Q: The target is a stress-response A/B barrel domain-containing protein from Agromyces, possibly just one domain of it.

Target sequence: MIRHVVLFKLTDPVPGAVPRPFETLRDALEPLATSVPGVLSLRVSADPGTIDRHWHAVLETEHDSWDDLARYQDHPAHRRAVATIDAIVAERAVVDYER

Starting antibody Fv, with heavy (HC) and light (LC) chains each numbered sequentially: VH: EVQLQQSGPELVQPGASVKISCKTSGYTSSSYIIHWVKQSHGKSLEWIGGILADSGYTSYKQSFKDKATLTVDKSSSTAYMELNSLTSEDSAVYYCATGDFKYWGQGTLVTVSA VL: DILLTQSPAILSVSPGERVSFSCRASQSVDDILHWFQQRINGSPRLLIEYASTLVSGIPSRFSGSGSGTDFTLTINSVESEDIADYYCQQGYDPPITFGSGTKLEIK

Predicted structure:
Amino acid sequence: MIRHVVLFKLTDPVPGAVPRPFETLRDALEPLATSVPGVLSLRVSADPGTIDRHWHAVLETEHDSWDDLARYQDHPAHRRAVATIDAIVAERAVVDYER
Amino acid sequence: EVQLQQSGPELVQPGASVKISCKTSGYTSSSYIIHWVKQSHGKSLEWIGGILADSGYTSYKQSFKDKATLTVDKSSSTAYMELNSLTSEDSAVYYCATGDFKYWGQGTLVTVSA
Amino acid sequence: DILLTQSPAILSVSPGERVSFSCRASQSVDDILHWFQQRINGSPRLLIEYASTLVSGIPSRFSGSGSGTDFTLTINSVESEDIADYYCQQGYDPPITFGSGTKLEIK
């Protein structure tokens, strides 16, 4: 079981405002759960936004193998999702590990 | 090990509804994905849709959007598919499967009597 | 929707023979094409993912090849336990679709 964890810094986070970038991120990423065979679990979550040094959102996925993770990342649906979110993602940090 | 246990066979009348369950076990994540697949007698497999357990996000094949409703009860780790307005064309075996299609339920036979 | 056409509908072979199953896609699916086995009264079982990658626990007599629109599943020496229906599946573009199936019989 491979866990894939991606942290996001989103562009133009307005303190105290309901961030539209998170909804854009979620709406682009959640469909991957059903459009990419080989995704075992998927969760997109927002940080509460109360601590300035915190990143803004996280994607967590699980895959049966390192090969399945690589195939998920190369899938056309994933490429389209990445292209969609490029305008709202300032930074990404990734940790992959075997559980 | 992941296991998917489906509810037993259903014999129903035309126009009725049926709700099929798929209980998951051995899965440690609450954000799992379940696909549903139809197999009519002597025919191929047909993807109905999928559900993301955590958020309730669903996706359906267009032909099933008005036929099937997918839900999850997170507290019991059970996914459900409801089929409405049943006709003889809905008579089939229905399967649930994991997001990678490596684990499948045993199938649930639905028979719509004339 | 991407149509997957399998041919022939029925294959009859003797034990120990090499057999190949064909799957043709209505448009390119790159290598995002998977193969399933279904024994009588059984659930589908994933054999090959991404055209050619053997799934863990599947016997090495099974192999897959192809890309784009033309794909082949091969059993290099058929055993009696291989009597089943075989389906291809594409996951390239929604909705997920399955092929028409090929039944393997032993003479």

A: All structures and outcomes here are model predictions, so experiments could tell a different story.

Q: What does HC S29R + HC L52V do? HC S29 only grazes target S41 and E62, while HC L52, in CDR-H2, rests against target E30, A33 and L42.

A: The mutant is inferior to the start by the score. The arginine adds no firm contact, the valine hardly reaches target A33 and L42, and HC S30 and S31 lose hold of target R43. Valine may be too short to bridge the target's helix and strand.

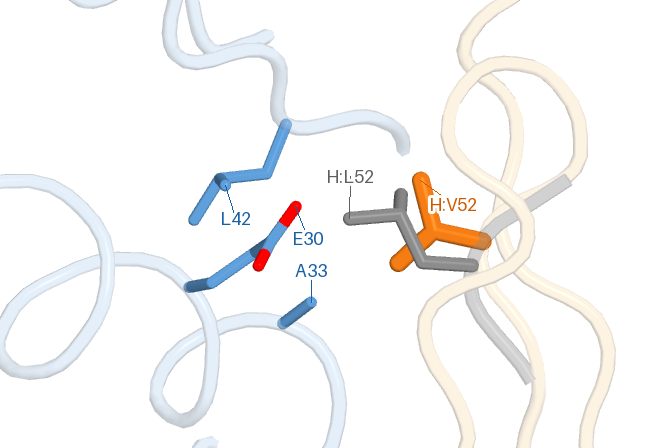
HC L52V with target E30, A33 and L42, showing the old side chain in gray, the new one in orange and the target in blue. The close-ups each come from a single predicted structure, whose polar contacts are dashed; the description keeps to bonds found in a majority of the models.

Q: And HC G99Y + LC D30S? HC G99, in CDR-H3, shares a backbone hydrogen bond with target G38, and LC D30 has no lasting contact.

A: This underperforms badly in silico. The tyrosine lies against target V39 and L40 and bonds to D64, but the G38 bond goes, as does the backbone pairing of HC S31 with target L42. LC S30 stays clear of the target. The bulky ring probably disturbs the fit around it.

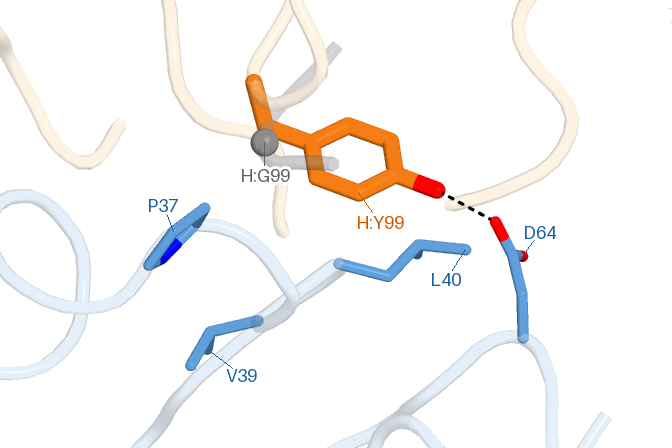
HC G99Y with target P37, V39, L40 and D64.

Q: How about HC T28I + HC F101G + LC D93F? HC T28 hydrogen-bonds to target R99, HC F101 leans on target P37, and LC D93, in CDR-L3, forms a salt bridge with target R80.

A: A weaker binder is expected. The isoleucine only brushes target R99, the glycine leaves P37, and the phenylalanine meets R80 without offering a countercharge. Any of these losses could be responsible.

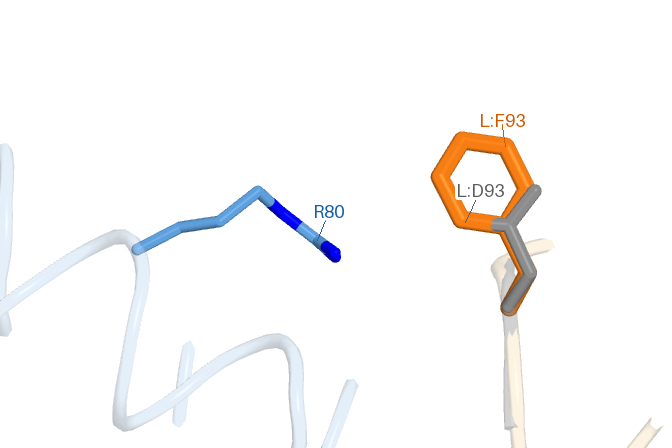
LC D93F with target R80.

Q: What about HC Y32T + LC Y50H? HC Y32 skims target L40 and S41. LC Y50, in CDR-L2, sits against target R71 and hydrogen-bonds to the P37 backbone.

A: The pair is predicted to be damaging. The threonine is as peripheral as its predecessor, and the histidine keeps target R71 but loses the P37 bond, perhaps for lack of tyrosine's reach.

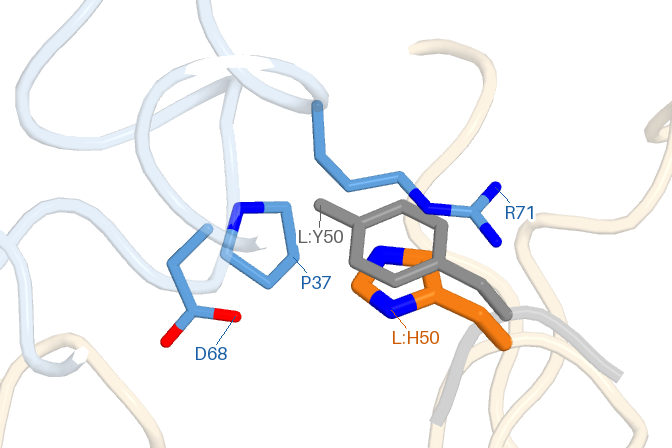
LC Y50H with target P37, D68 and R71.

Q: How does HC D100N + LC P94E fare? HC D100 touches target G38 and L40, close to the acidic D64 and D68. LC P94 rests on target S35.

A: It outperforms the start in silico and becomes the best design so far. The asparagine settles against target P37, while the glutamate hydrogen-bonds to target T34 and the S35 backbone. Relief of charge repulsion and a new polar grip on the helix are both plausible reasons.

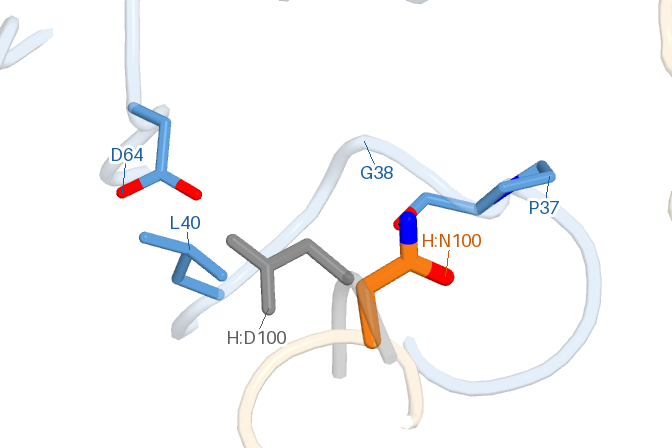
HC D100N with target P37, G38, L40 and D64.

Q: What happens with HC Y57L + HC S59L? In CDR-H2, Y57 covers target E30 and P31, and S59 now only grazes target T34.

A: Binding is expected to be much weaker than for the best design so far. No reliable bound arrangement emerges, so contacts cannot explain it. Leucine may be a poor stand-in for the flat ring, or may crowd the helix at HC position 59.

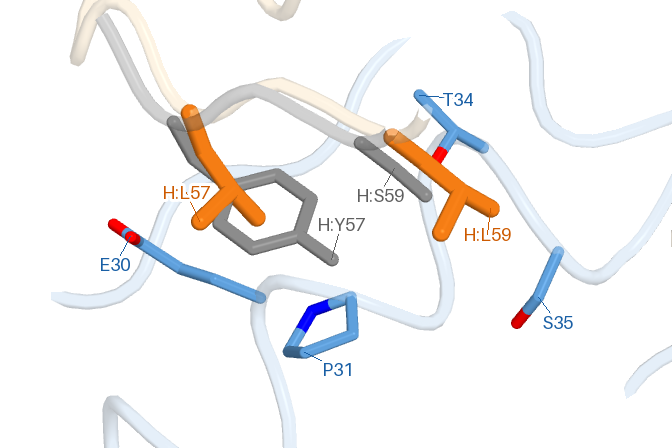
HC Y57L + HC S59L with target E30, P31, T34 and S35.

Q: And HC A53S + HC G99N + HC F101Y? At this stage HC G99 just brushes target L40, and the other two make no steady contact.

A: The mutant is superior by the score, and all three substitutions carry forward. HC N99 hydrogen-bonds to the backbone of target A33, V36 and V39, and its own backbone bonds to G38. The other two still make no steady contact. A compact amide seems to suit this loop's exposed backbone better than tyrosine does, though its effect is not isolated.

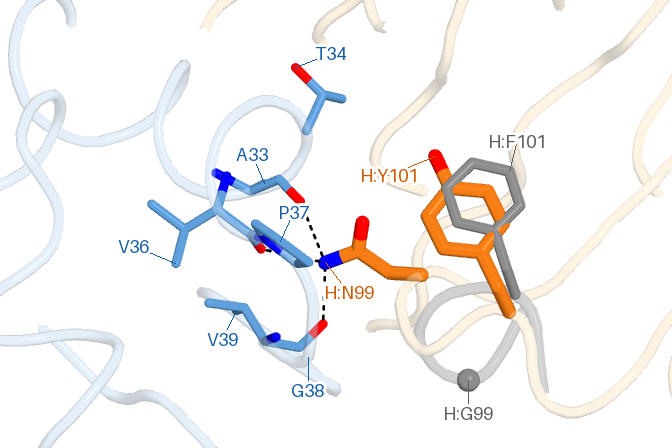
HC G99N + HC F101Y with target A33, T34 and V36 through V39, the old binder laid onto the new pose.

Q: What does HC N100A + LC E94G do? HC N100 now touches target L40 and bonds to D64, while LC E94 holds target T34 and S35.

A: It is predicted to be highly damaging. The alanine makes only glancing contact, the glycine lets go, and HC N99 loses its bond to target A33. Removing both polar side chains probably loosens the neighboring contacts too.

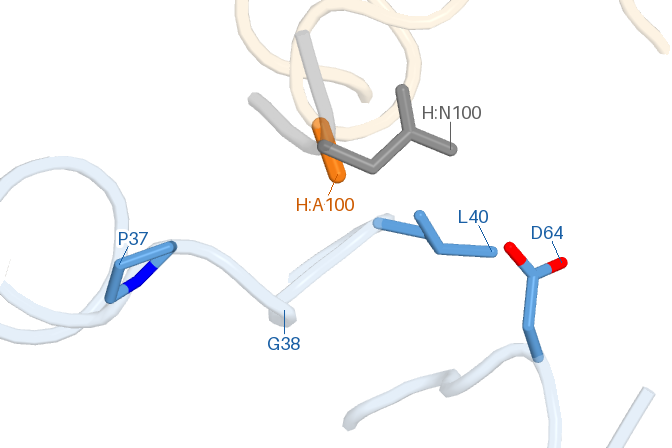
HC N100A with target P37, G38, L40 and D64.

Q: How about HC S31A + HC Y57N? HC S31, in CDR-H1, bonds to the target L42 backbone, and HC Y57 spans target E30, P31 and T34.

A: By the score, this is far inferior. The alanine still pairs with target L42 through its backbone, but the asparagine scarcely reaches E30. Losing the ring's broad contact with the helix is the likelier cause.

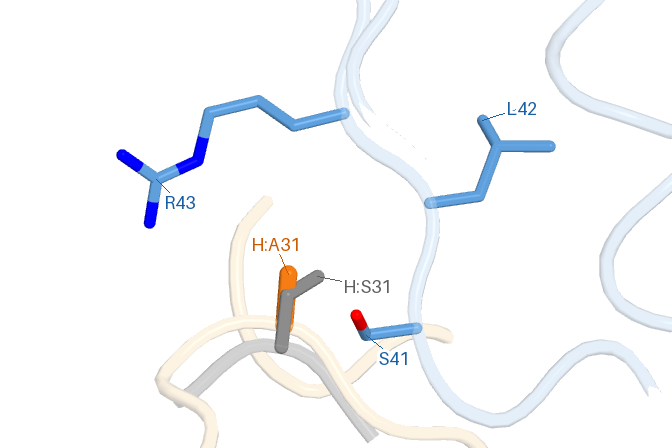
HC S31A with target S41, L42 and R43.

Q: And LC Y50S + LC E94D? The tyrosine contacts target R71 and the P37 backbone, and the glutamate bonds to target T34 and S35.

A: Expect a much weaker binder. The serine bonds to target R71 but misses P37, and the aspartate keeps S35 but misses T34. The aspartate has the same charge as before, which suggests that length matters as well.

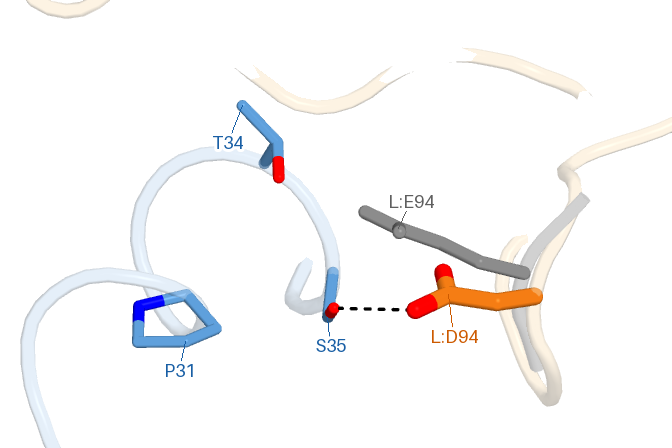
LC E94D with target P31, T34 and S35.

Q: What about HC S30G + HC S31E + LC D31E? HC S30 grazes target R43, HC S31 bonds to the target L42 backbone, and LC D31, in CDR-L1, forms a salt bridge with target R71.

A: The mutant underperforms heavily in silico. Its placement on the target is uncertain, leaving no contacts to interpret. A glutamate at HC position 31 might fit poorly against the strand, but that is conjecture.

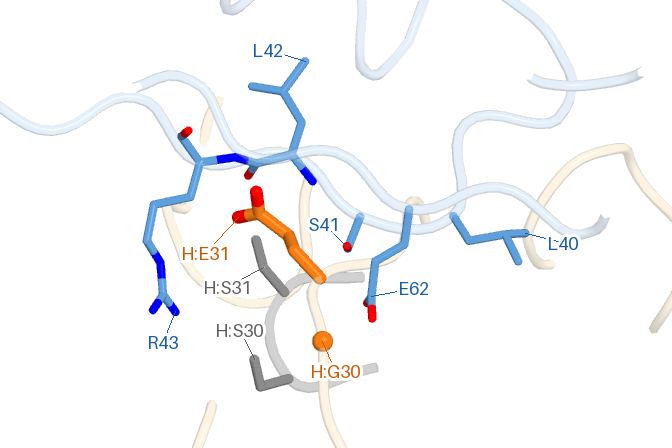
HC S31E + HC S30G with target L40, S41, L42, R43 and E62, the mutant laid onto the earlier design's pose.

Q: How does LC Y50I + LC Y92F fare? LC Y50 bridges target P37 and R71, and LC Y92 lies on target P76.

A: The prediction is that it is very damaging. The phenylalanine keeps target P76 and adds a backbone bond to H75. The isoleucine touches R71 but cannot bond to P37, and HC N99 loses target A33. Suspicion falls on LC position 50, where histidine and serine also lose the P37 bond.

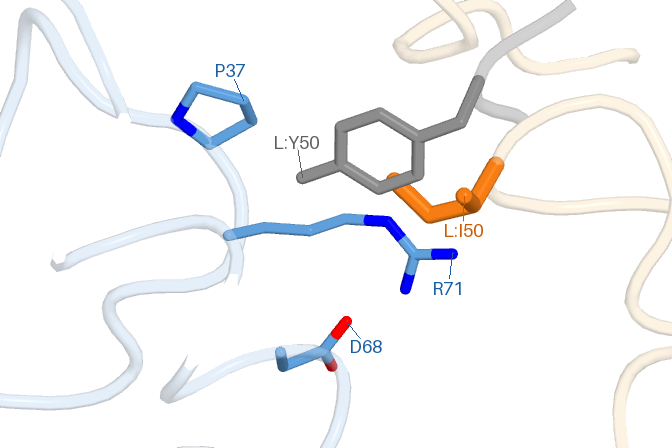
LC Y50I with target P37, D68 and R71.

Q: And HC Y32F + LC G91R? HC Y32 skims target L40, and LC G91, in CDR-L3, bonds through its backbone to target H75.

A: This is predicted to be advantageous, making it the best design so far. The arginine keeps the H75 bond, lies along target P37 and bonds to the T34 backbone. The phenylalanine stays marginal, though nearby HC S29 gains target L40 and HC S30 gains E62. Filling the space beside the target's loop probably helps, but the CDR-H1 shift may too.

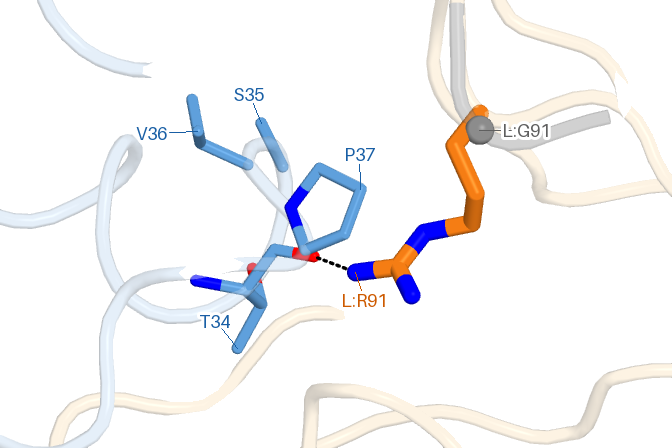
LC G91R with target T34, S35, V36 and P37.

Q: What happens with HC S30N + HC G50S + HC S59L? HC S30 bonds to target E62 through both backbone and side chain, while the other two graze target T34.

A: It is far inferior by the score, with no dependable pose to explain why. The other mutant carrying HC S59L also lacks one, so crowding near target T34 is possible, though unproven.

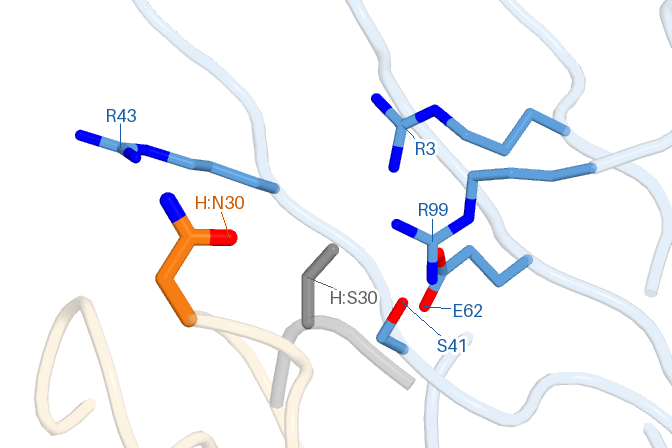
HC S30N with target R3, S41, R43, E62 and R99.

Q: What about reverting two positions with HC N99G + LC E94P? HC N99 bonds to the backbone of target A33, V36 and V39, and LC E94 to target T34 and S35.

A: A much weaker binder is expected. Both sets of bonds vanish, the replacements make only faint contact, and HC S30 loses target E62. This supports the value of these polar anchors without separating their contributions.

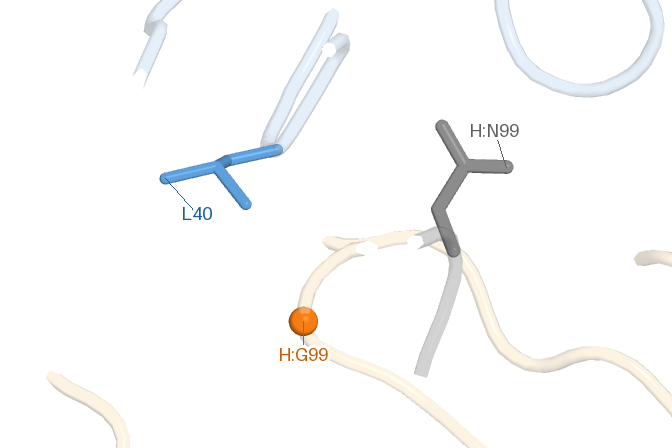
HC N99G with target L40, the old binder laid onto the new pose.

Q: And HC S30T + LC R91Y? HC S30 bonds to target E62, while LC R91 touches target P37 and bonds to T34 and H75.

A: The pair is predicted to be tolerated, scoring about the same, so it is not carried forward. The threonine preserves the E62 bonds. The tyrosine keeps the arginine's bonds and spreads over target T34 through P37, while LC E94 loses a bond to target S35. Reach and a hydrogen-bond donor seem to matter more than charge at LC position 91.

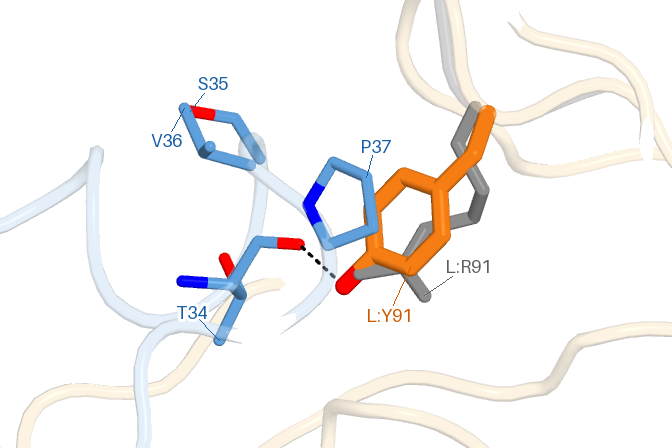
LC R91Y with target T34, S35, V36 and P37.

Q: Which design is best overall?

A: It is the one carrying HC Y32F + HC A53S + HC G99N + HC D100N + HC F101Y + LC G91R + LC P94E. It is far superior to the start by the score, with a confidently predicted interface.

Its sequence is: VH: EVQLQQSGPELVQPGASVKISCKTSGYTSSSFIIHWVKQSHGKSLEWIGGILSDSGYTSYKQSFKDKATLTVDKSSSTAYMELNSLTSEDSAVYYCATNNYKYWGQGTLVTVSA VL: DILLTQSPAILSVSPGERVSFSCRASQSVDDILHWFQQRINGSPRLLIEYASTLVSGIPSRFSGSGSGTDFTLTINSVESEDIADYYCQQRYDEPITFGSGTKLEIK

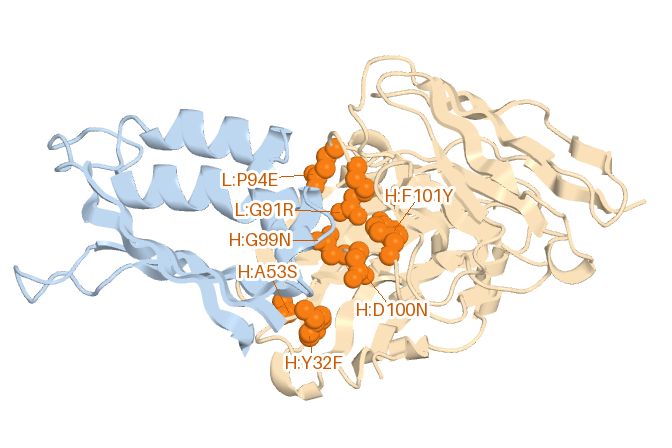
The whole final complex, with the target pale blue, the binder pale orange and side chains that differ from the start as orange spheres.

Q: What does this target want from a binder?

A: The predictions favor polar side chains that reach target A33 through V39, where a helix gives way to a loop. That means asparagine at HC 99, glutamate at LC 94, and arginine or tyrosine at LC 91. Around this center they favor tyrosine at HC 57 over target E30 and P31, leucine at HC 52 against A33, and serine or threonine at HC 30 for E62. Tyrosine is also favored at LC 50 beside target R71, although its P37 bond is absent from the best design. The aspartates HC D54, LC D31 and LC D93 pair with target R43, R71 and R80, respectively.

The predictions disfavor an acid at HC 100 near target D64 and D68, a bulky ring at HC 99, leucine at HC 59, and shortening the side chains that anchor the interface. Every mutant combines substitutions, so these single-position preferences remain inferences.